The target was the Anopheles protein AGAP005697-PA: MHPTYRLSAFCLTVILCSLAARGTVGSLQTNTNPAVKEFGVADAKLVLCFDKTVYALSRSPTSLAHITDKNINYVKVETLKPGYYGGVNAEITGGAIKKPNIVITLTEGGRRNIFKSNVRVQMYCEA

The starting design was a 63-residue minibinder: MEKVKVEIIATNKNGKKRTMEGYAEREGPNTFDIILPNEELPDPGYQFSFQIPADDYTFDISQ

Computed backbone of the complex, before any changes:
Amino acid sequence: MHPTYRLSAFCLTVILCSLAARGTVGSLQTNTNPAVKEFGVADAKLVLCFDKTVYALSRSPTSLAHITDKNINYVKVETLKPGYYGGVNAEITGGAIKKPNIVITLTEGGRRNIFKSNVRVQMYCEA
Amino acid sequence: MEKVKVEIIATNKNGKKRTMEGYAEREGPNTFDIILPNEELPDPGYQFSFQIPADDYTFDISQ
């Protein structure tokens, strides 16, 4: 009885480890991005000046612009609950870090034009 | 939160323009937050012109 259970648990563990090692095949084909992408350098002196979420089932791509009068020194893009497909693509497509205007473009990494997860974008400005 | 209509003109480095309409959330006299669902990605280095007709505002962004 015990040896059979332990062999079954060992086989299941080996299978799960093998699947984990190869379990990224679909993700490698559809999305390999990390859940968090950052631009610039976080600094405790910065002030949160933009905090918006692009919701799952929204159309991909989606761009977010922040137009202000203070330089934007840090941007954090976080895919919330990134499941099988991982994080979204994020790219600066207008403005720049340390400028008062920026455009961030988010793209679902899969072959669909709809976001699979909520994506939170936070930007931090000079005080 | 005040929402204002915005017209966006995106110009790539080859001079091709795309026009989009959307809404901005006004967070202050000179602060606007815009979410643009679009199906065509701008290339890196797009020039953007944000026009807010109700306030006669235009903001130009490059890169």

The site centred on the target strand from Thr62 to Ile67, with which the binder's third strand paired through backbone hydrogen bonds. Target Ala65, Ile67 and Val103 formed a hydrophobic patch, while target Phe50, Lys52, Leu64 and His66 offered a more mixed surface. A target loop carrying Arg59 and Pro61 lay at one end of the pairing. All structures and changes in binding described here were computed from predicted complexes, and none was measured.

## Variant 1: L36F

Binder Leu36, in the pairing strand, lay against target Ser63 and shared a backbone hydrogen bond with it. With phenylalanine there, computed binding went up sharply, and this variant became the current lead. Both contacts persisted, although binder Asp33 lost its salt bridge to target Lys52. The contacts did not explain the gain, but the larger ring may have better filled the space beside the hydrophobic patch.

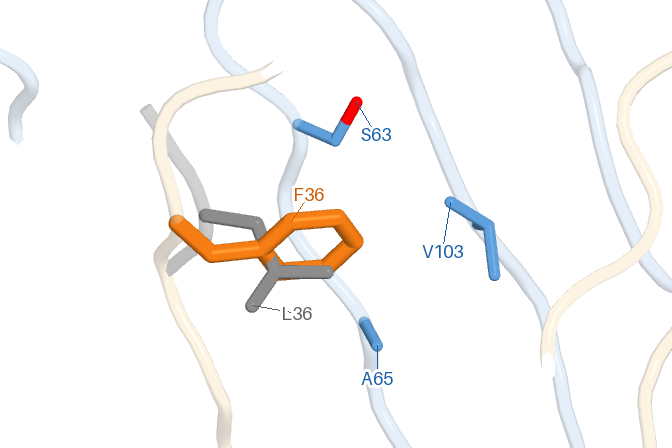
L36F, with the old side chain in gray, the new one in orange, and target Ser63, Ala65 and Val103 in blue. Throughout, dashed lines are the polar contacts of just the one model drawn; the text goes by what most predictions agree on, which may be fewer bonds.

## Variant 2: F32Y and I61L

Binder Phe32 paired through its backbone with target Ile67, and Ile61, in the binder's tail, touched target Ile67, Gly94, Asn101 and Val103. Together the mutations were expected to help, and both were carried forward. Tyr32 kept the backbone bond, while Leu61 settled against target Gly94, Gly95 and Asn101. Some contacts elsewhere disappeared, so the cause was unclear, and neither mutation could be credited alone.

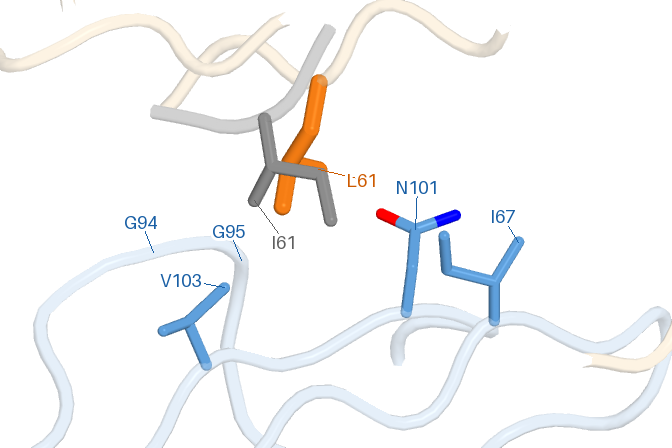
I61L beside target Ile67, Gly94, Gly95, Asn101 and Val103.

## Variant 3: F36Y and F48V

Binder Phe36 rested on target Ser63, and Phe48, in the fourth strand, on target Val103. Computed binding fell steeply when both were replaced. The binder shifted, Tyr36 held no lasting contact, and Val48 only grazed target Thr93. An added hydroxyl in a nonpolar setting, the loss of a large ring, or both could have been responsible.

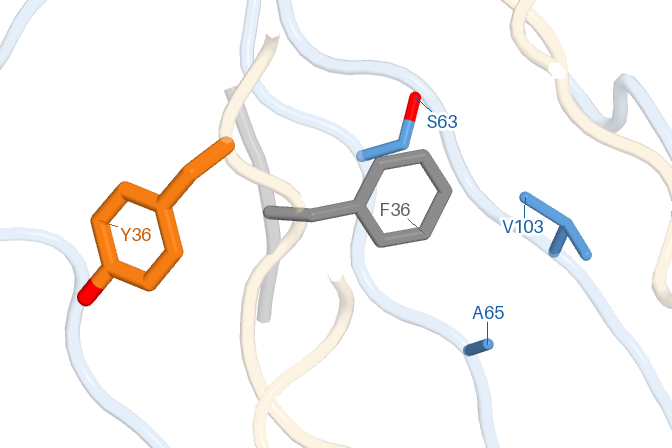
F36Y with target Ser63, Ala65 and Val103.

## Variant 4: F48R

Here binder Phe48, which contacted target Val103, was changed alone. Arginine was expected to hurt badly. The model could no longer place the binder reliably, probably because a charged, flexible side chain was a poor substitute for a ring on a hydrophobic surface.

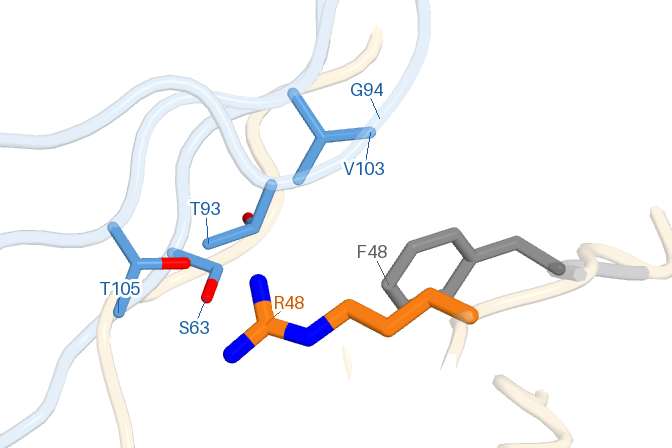
F48R superimposed on the earlier design's pose, near target Thr93, Val103 and Thr105.

## Variant 5: D33K and F36Y

Binder Asp33 lay against target Phe50 and Lys52 and hydrogen-bonded to His66, while binder Phe36 met target Ser63. The double mutation sent computed binding far down, and no dependable arrangement of the complex emerged. Lysine may have been repelled by target Lys52, but F36Y had already appeared in a poor variant, and the effects could not be separated.

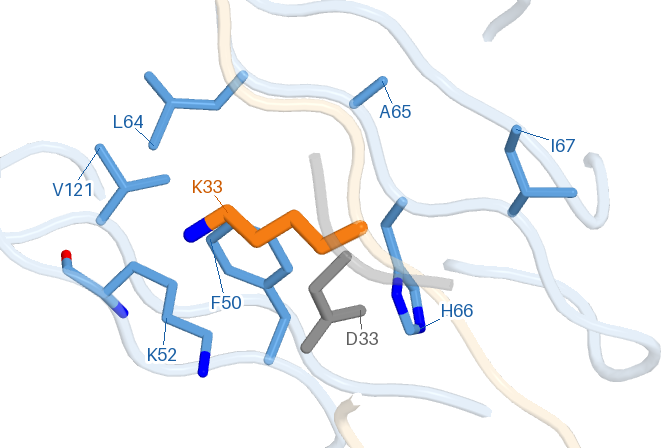
D33K laid onto the earlier design's pose, near target Phe50, Lys52 and His66.

## Variant 6: I34L and E39D

Binder Ile34 made a backbone hydrogen bond with target Ala65, and Glu39, in the loop after the pairing strand, formed a salt bridge with target Arg59. Computed binding went up, and both mutations joined the current lead. Leu34 and Asp39 kept those bonds and now also packed against their respective partners. The pose shifted, bringing binder Asn30 to target Asp69 and binder Asn38 against target Pro61. Either mutation, or both, may have allowed a closer fit along the strand.

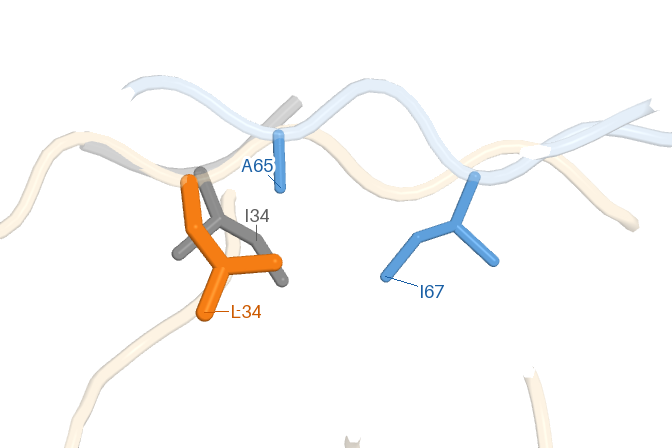
I34L facing target Ala65 and Ile67.

## Variant 7: F36S and Q63L

Binder Phe36 sat on target Ser63, whereas the binder's terminal Gln63 only brushed target Gly95 and Asn101. This pair was expected to hurt severely, and it left the binder's placement uncertain. Removal of the ring from the pairing strand seemed the likelier cause, though it was not tested alone.

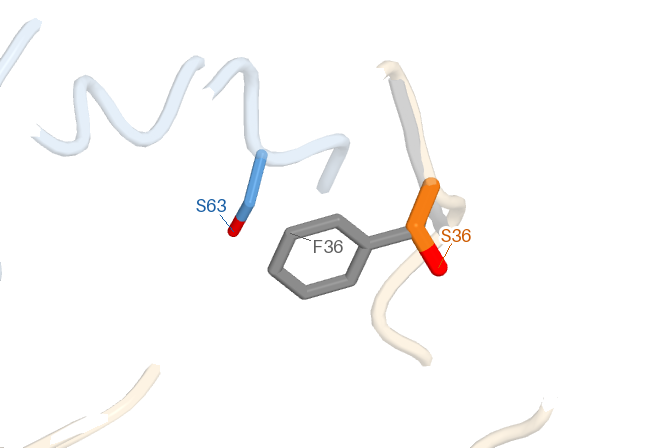
F36S next to target Ser63.

## Variant 8: L41A

Binder Leu41, a loop residue, had no consistent contact with the target. Shortening it lowered computed binding. Ala41 lightly touched target Pro61, and binder Asp39 stopped packing against target Arg59. The leucine may have acted indirectly, by supporting the loop that presented Asp39.

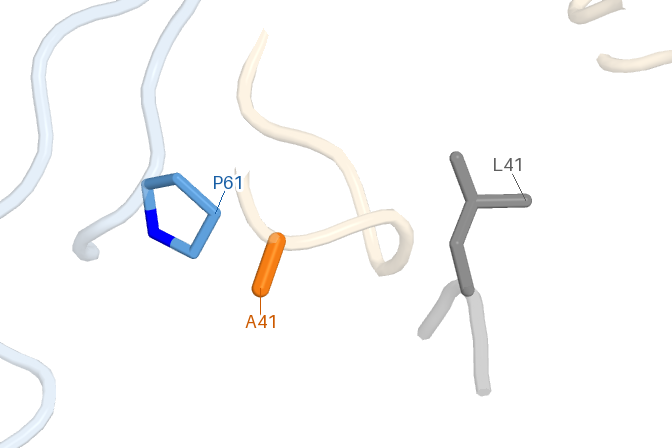
L41A near target Pro61, with the old binder laid onto the new pose.

## Variant 9: L34V

Binder Leu34 both hydrogen-bonded to target Ala65 and packed against it. Computed binding dropped a long way with valine. The backbone bond survived but the packing did not, and binder Asn30 lost target Asp69. Valine, like the original isoleucine, branches close to the backbone, so leucine's more distant branch probably reached the target better.

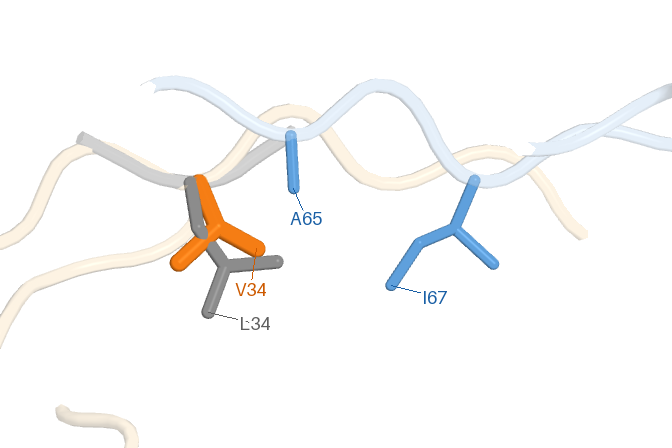
L34V opposite target Ala65 and Ile67.

## Variant 10: N38G

Binder Asn38 lay against target Pro61, bonded to its backbone, and also hydrogen-bonded to target Ser63. Glycine in this loop position was expected to hurt greatly. Of those contacts only the backbone bond remained, and the binder moved. The lost side chain and a more flexible loop plausibly both contributed.

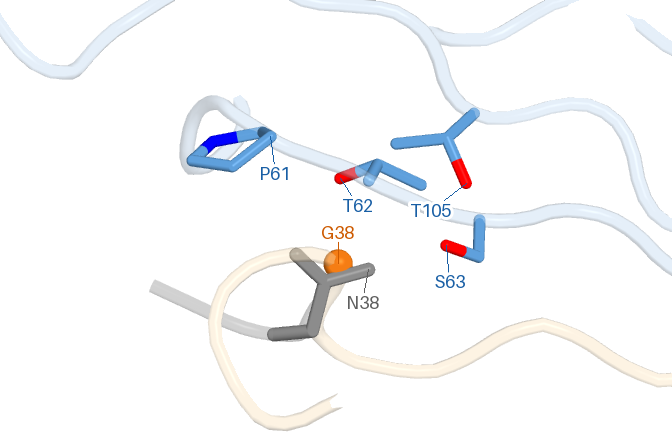
N38G with target Pro61, Thr62, Ser63 and Thr105.

## Variant 11: D39K

This mutation reversed the charge of binder Asp39, the salt-bridge partner of target Arg59. Computed binding went down sharply. Lys39 found no stable partner, and new packing elsewhere, including binder Tyr32 on target Ile67, did not compensate. An attraction to the arginine had probably become a repulsion.

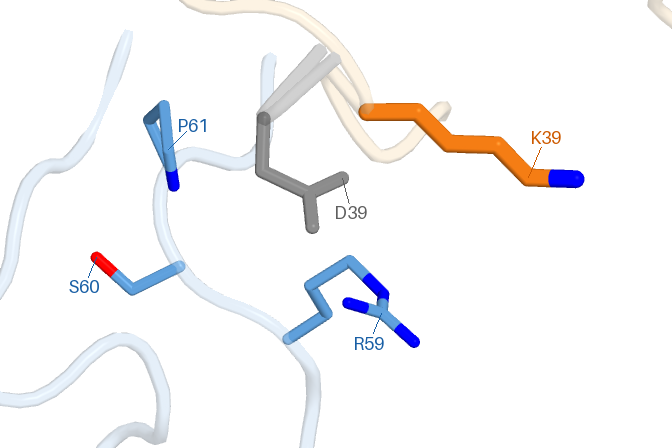
D39K beside target Arg59, Ser60 and Pro61.

## Variant 12: L34V and L41A

Two binder leucines were shortened: Leu34, which packed against target Ala65, and Leu41, which had no regular target partner. The result was a large fall in computed binding. Val34 kept only its backbone bond, and binder Asp39 lost its packing against target Arg59, echoing the defects of each single mutation.

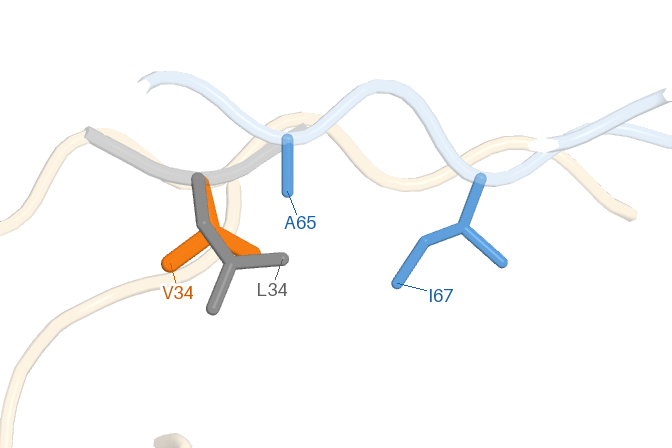
L34V in the double mutant, with target Ala65 and Ile67.

## Variant 13: P37D

Binder Pro37 ended the pairing strand and leaned on target Arg59. Aspartate was expected to hurt considerably. It hydrogen-bonded to target Thr62 and formed no salt bridge with the arginine, against which binder Asp39 also ceased to pack. Proline's rigidity may have mattered more here than an extra negative charge.

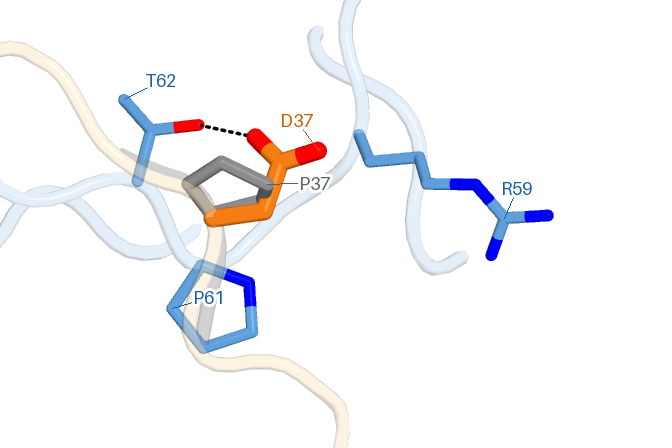
P37D among target Arg59, Pro61 and Thr62.

## Variant 14: N38R

Arginine replaced binder Asn38, which engaged target Pro61 and Ser63. Computed binding fell far below that of the current lead. Arg38 retained the Pro61 contacts, packed against Ser63 and hydrogen-bonded to target Thr105, but the hydrogen bond to Ser63 was gone, and binder Gln47 left target Thr93. Taken with the glycine result, this suggested a need for a compact polar side chain able to bond to Ser63.

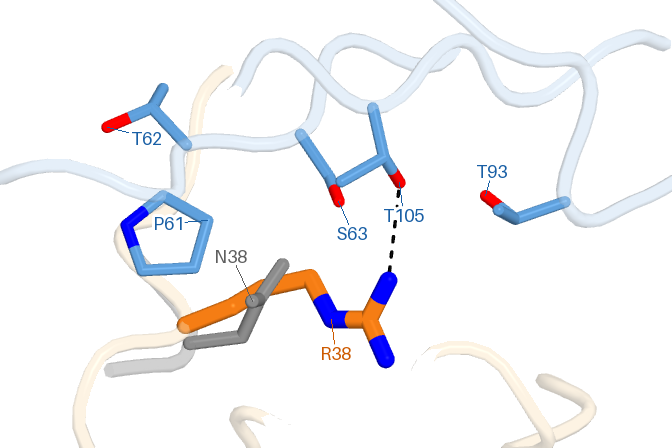
N38R with target Pro61, Ser63, Thr93 and Thr105.

## Variant 15: L41A and F48L

In the current lead, binder Phe48 packed against target Thr93 and Val103 and made a backbone bond with Thr93, while binder Leu41 lacked a steady contact. Mutating both was expected to hurt substantially. Ala41 reached target Thr105, but Leu48 held only Val103. Leucine probably covered this surface less well than the ring, although L41A was itself unfavorable.

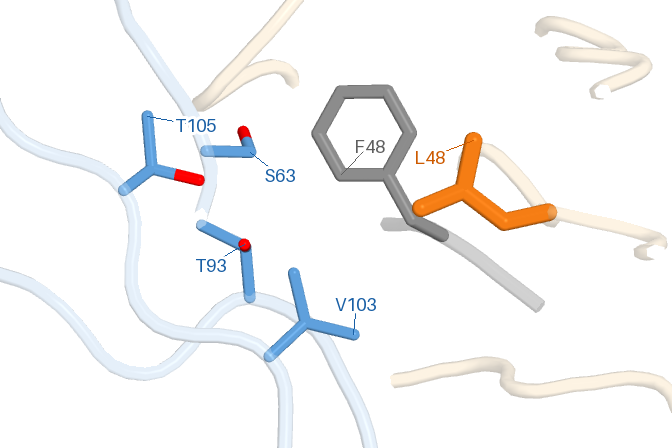
F48L near target Ser63, Thr93, Val103 and Thr105.

## Variant 16: P37D and N38G

Binder Pro37 touched target Arg59, and its neighbour Asn38 held target Pro61 and Ser63. Without them, computed binding declined steeply. Asp37 merely skimmed the target, Gly38 kept only its backbone bond, and binder Phe48 lost its backbone bond to target Thr93. A loosened end of the strand may have disturbed the adjacent contacts.

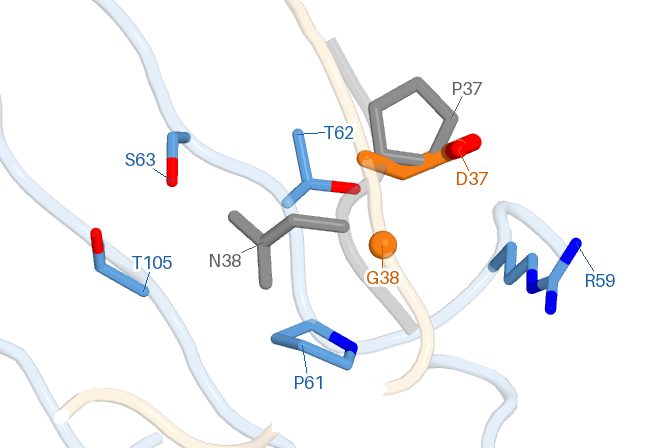
P37D and N38G alongside target Arg59, Pro61, Thr62 and Ser63.

## Variant 17: L34V and P42Q

Binder Leu34 rested on target Ala65, while Pro42, in the binder loop, no longer made a persistent contact. Computed binding went down heavily. Val34 again lost the Ala65 packing, and Gln42 scarcely reached target Thr93. Because L34V alone had caused a large predicted loss, the effect of P42Q remained unknown.

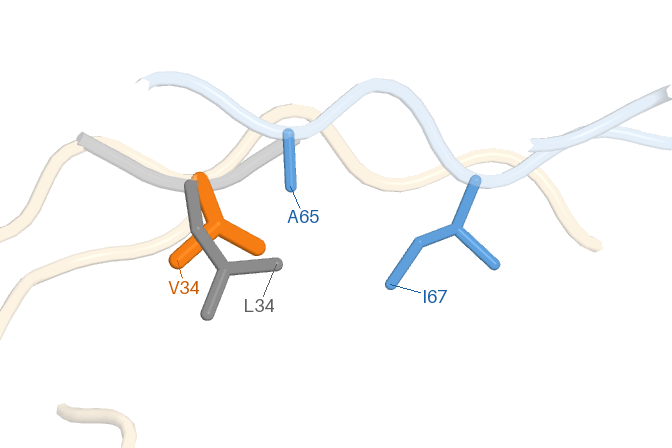
L34V shown against target Ala65 and Ile67.

## Variant 18: L34V and N38G

This variant altered binder Leu34, the partner of target Ala65, and binder Asn38, the partner of target Pro61 and Ser63. It was expected to hurt, though less than either mutation alone. Both positions kept only their backbone bonds. New contacts, including binder Asp33 with target Lys52 and binder Phe36 with target Val103, may have softened the loss but did not clearly explain it.

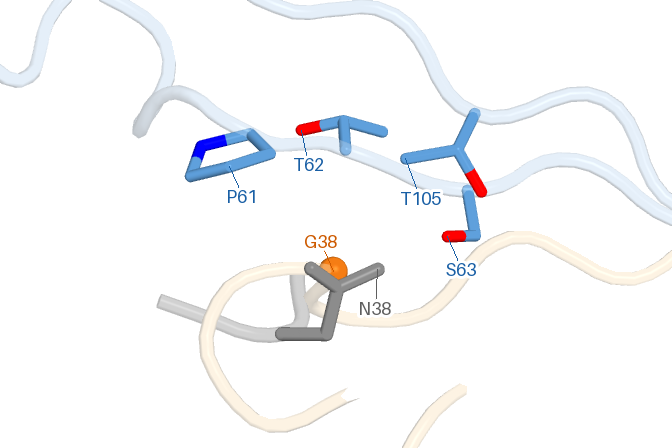
N38G in the double mutant, with target Pro61, Thr62, Ser63 and Thr105.

## Variant 19: F36L and E40R

Binder Phe36, on target Ser63, reverted to leucine, and binder Glu40, in marginal contact with target Arg59, became arginine. Computed binding dropped sharply, leaving the current lead unchanged. Leu36 kept the Ser63 contacts and Arg40 had no settled partner, while hydrogen bonds from binder Asn38 to target Ser63 and from binder Phe48 to target Thr93 were lost. The result agreed with the earlier preference for phenylalanine, although repulsion between the arginines may have contributed.

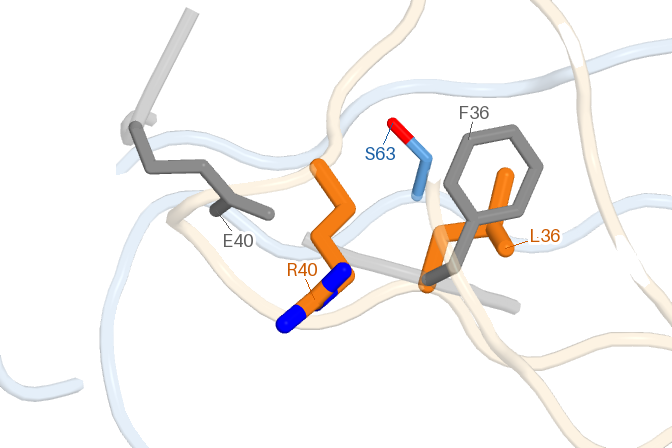
F36L and E40R with target Ser63, the old binder laid onto the new pose.

## The resulting design and the target's preferences

Variant 6 was the best design overall. It carried F32Y, I34L, L36F, E39D and I61L, its interface was predicted with confidence, and its computed binding was far above that of the start.

Its sequence was: MEKVKVEIIATNKNGKKRTMEGYAEREGPNTYDLIFPNDELPDPGYQFSFQIPADDYTFDLSQ

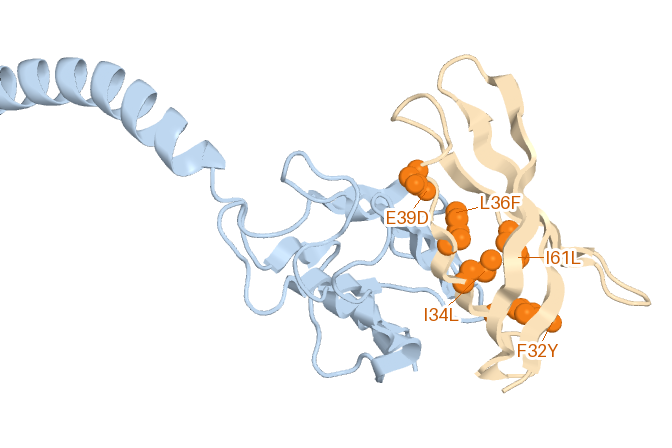
The final complex, with the target in pale blue, the binder in pale orange, and side chains differing from the start as orange spheres.

The predictions favored a binder strand whose backbone, at positions 32, 34, 36 and the adjoining loop position 38, bonded to target Ile67, Ala65, Ser63 and Pro61. Those bonds often survived in poorer variants, so side-chain fit also mattered. Along the hydrophobic patch, the preferred binder residues were leucine at 34 and phenylalanine at 36 and 48, accompanied by binder Phe50, which was never varied. At the target loop, the model favored a rigid Pro37, a compact, hydrogen-bonding Asn38 and an acidic residue at 39 facing target Arg59, perhaps supported by binder Leu41. Binder Glu25, Glu27 and Asp33 placed negative charge around target Lys52, though none was tested alone.

The predictions argued against valine at binder position 34, arginine at 48, aspartate at 37, glycine or arginine at 38, lysine at 39 and alanine at 41. Tyrosine or serine at 36 and smaller aliphatic residues at 48 also appeared unfavorable, although that evidence came only from paired mutations.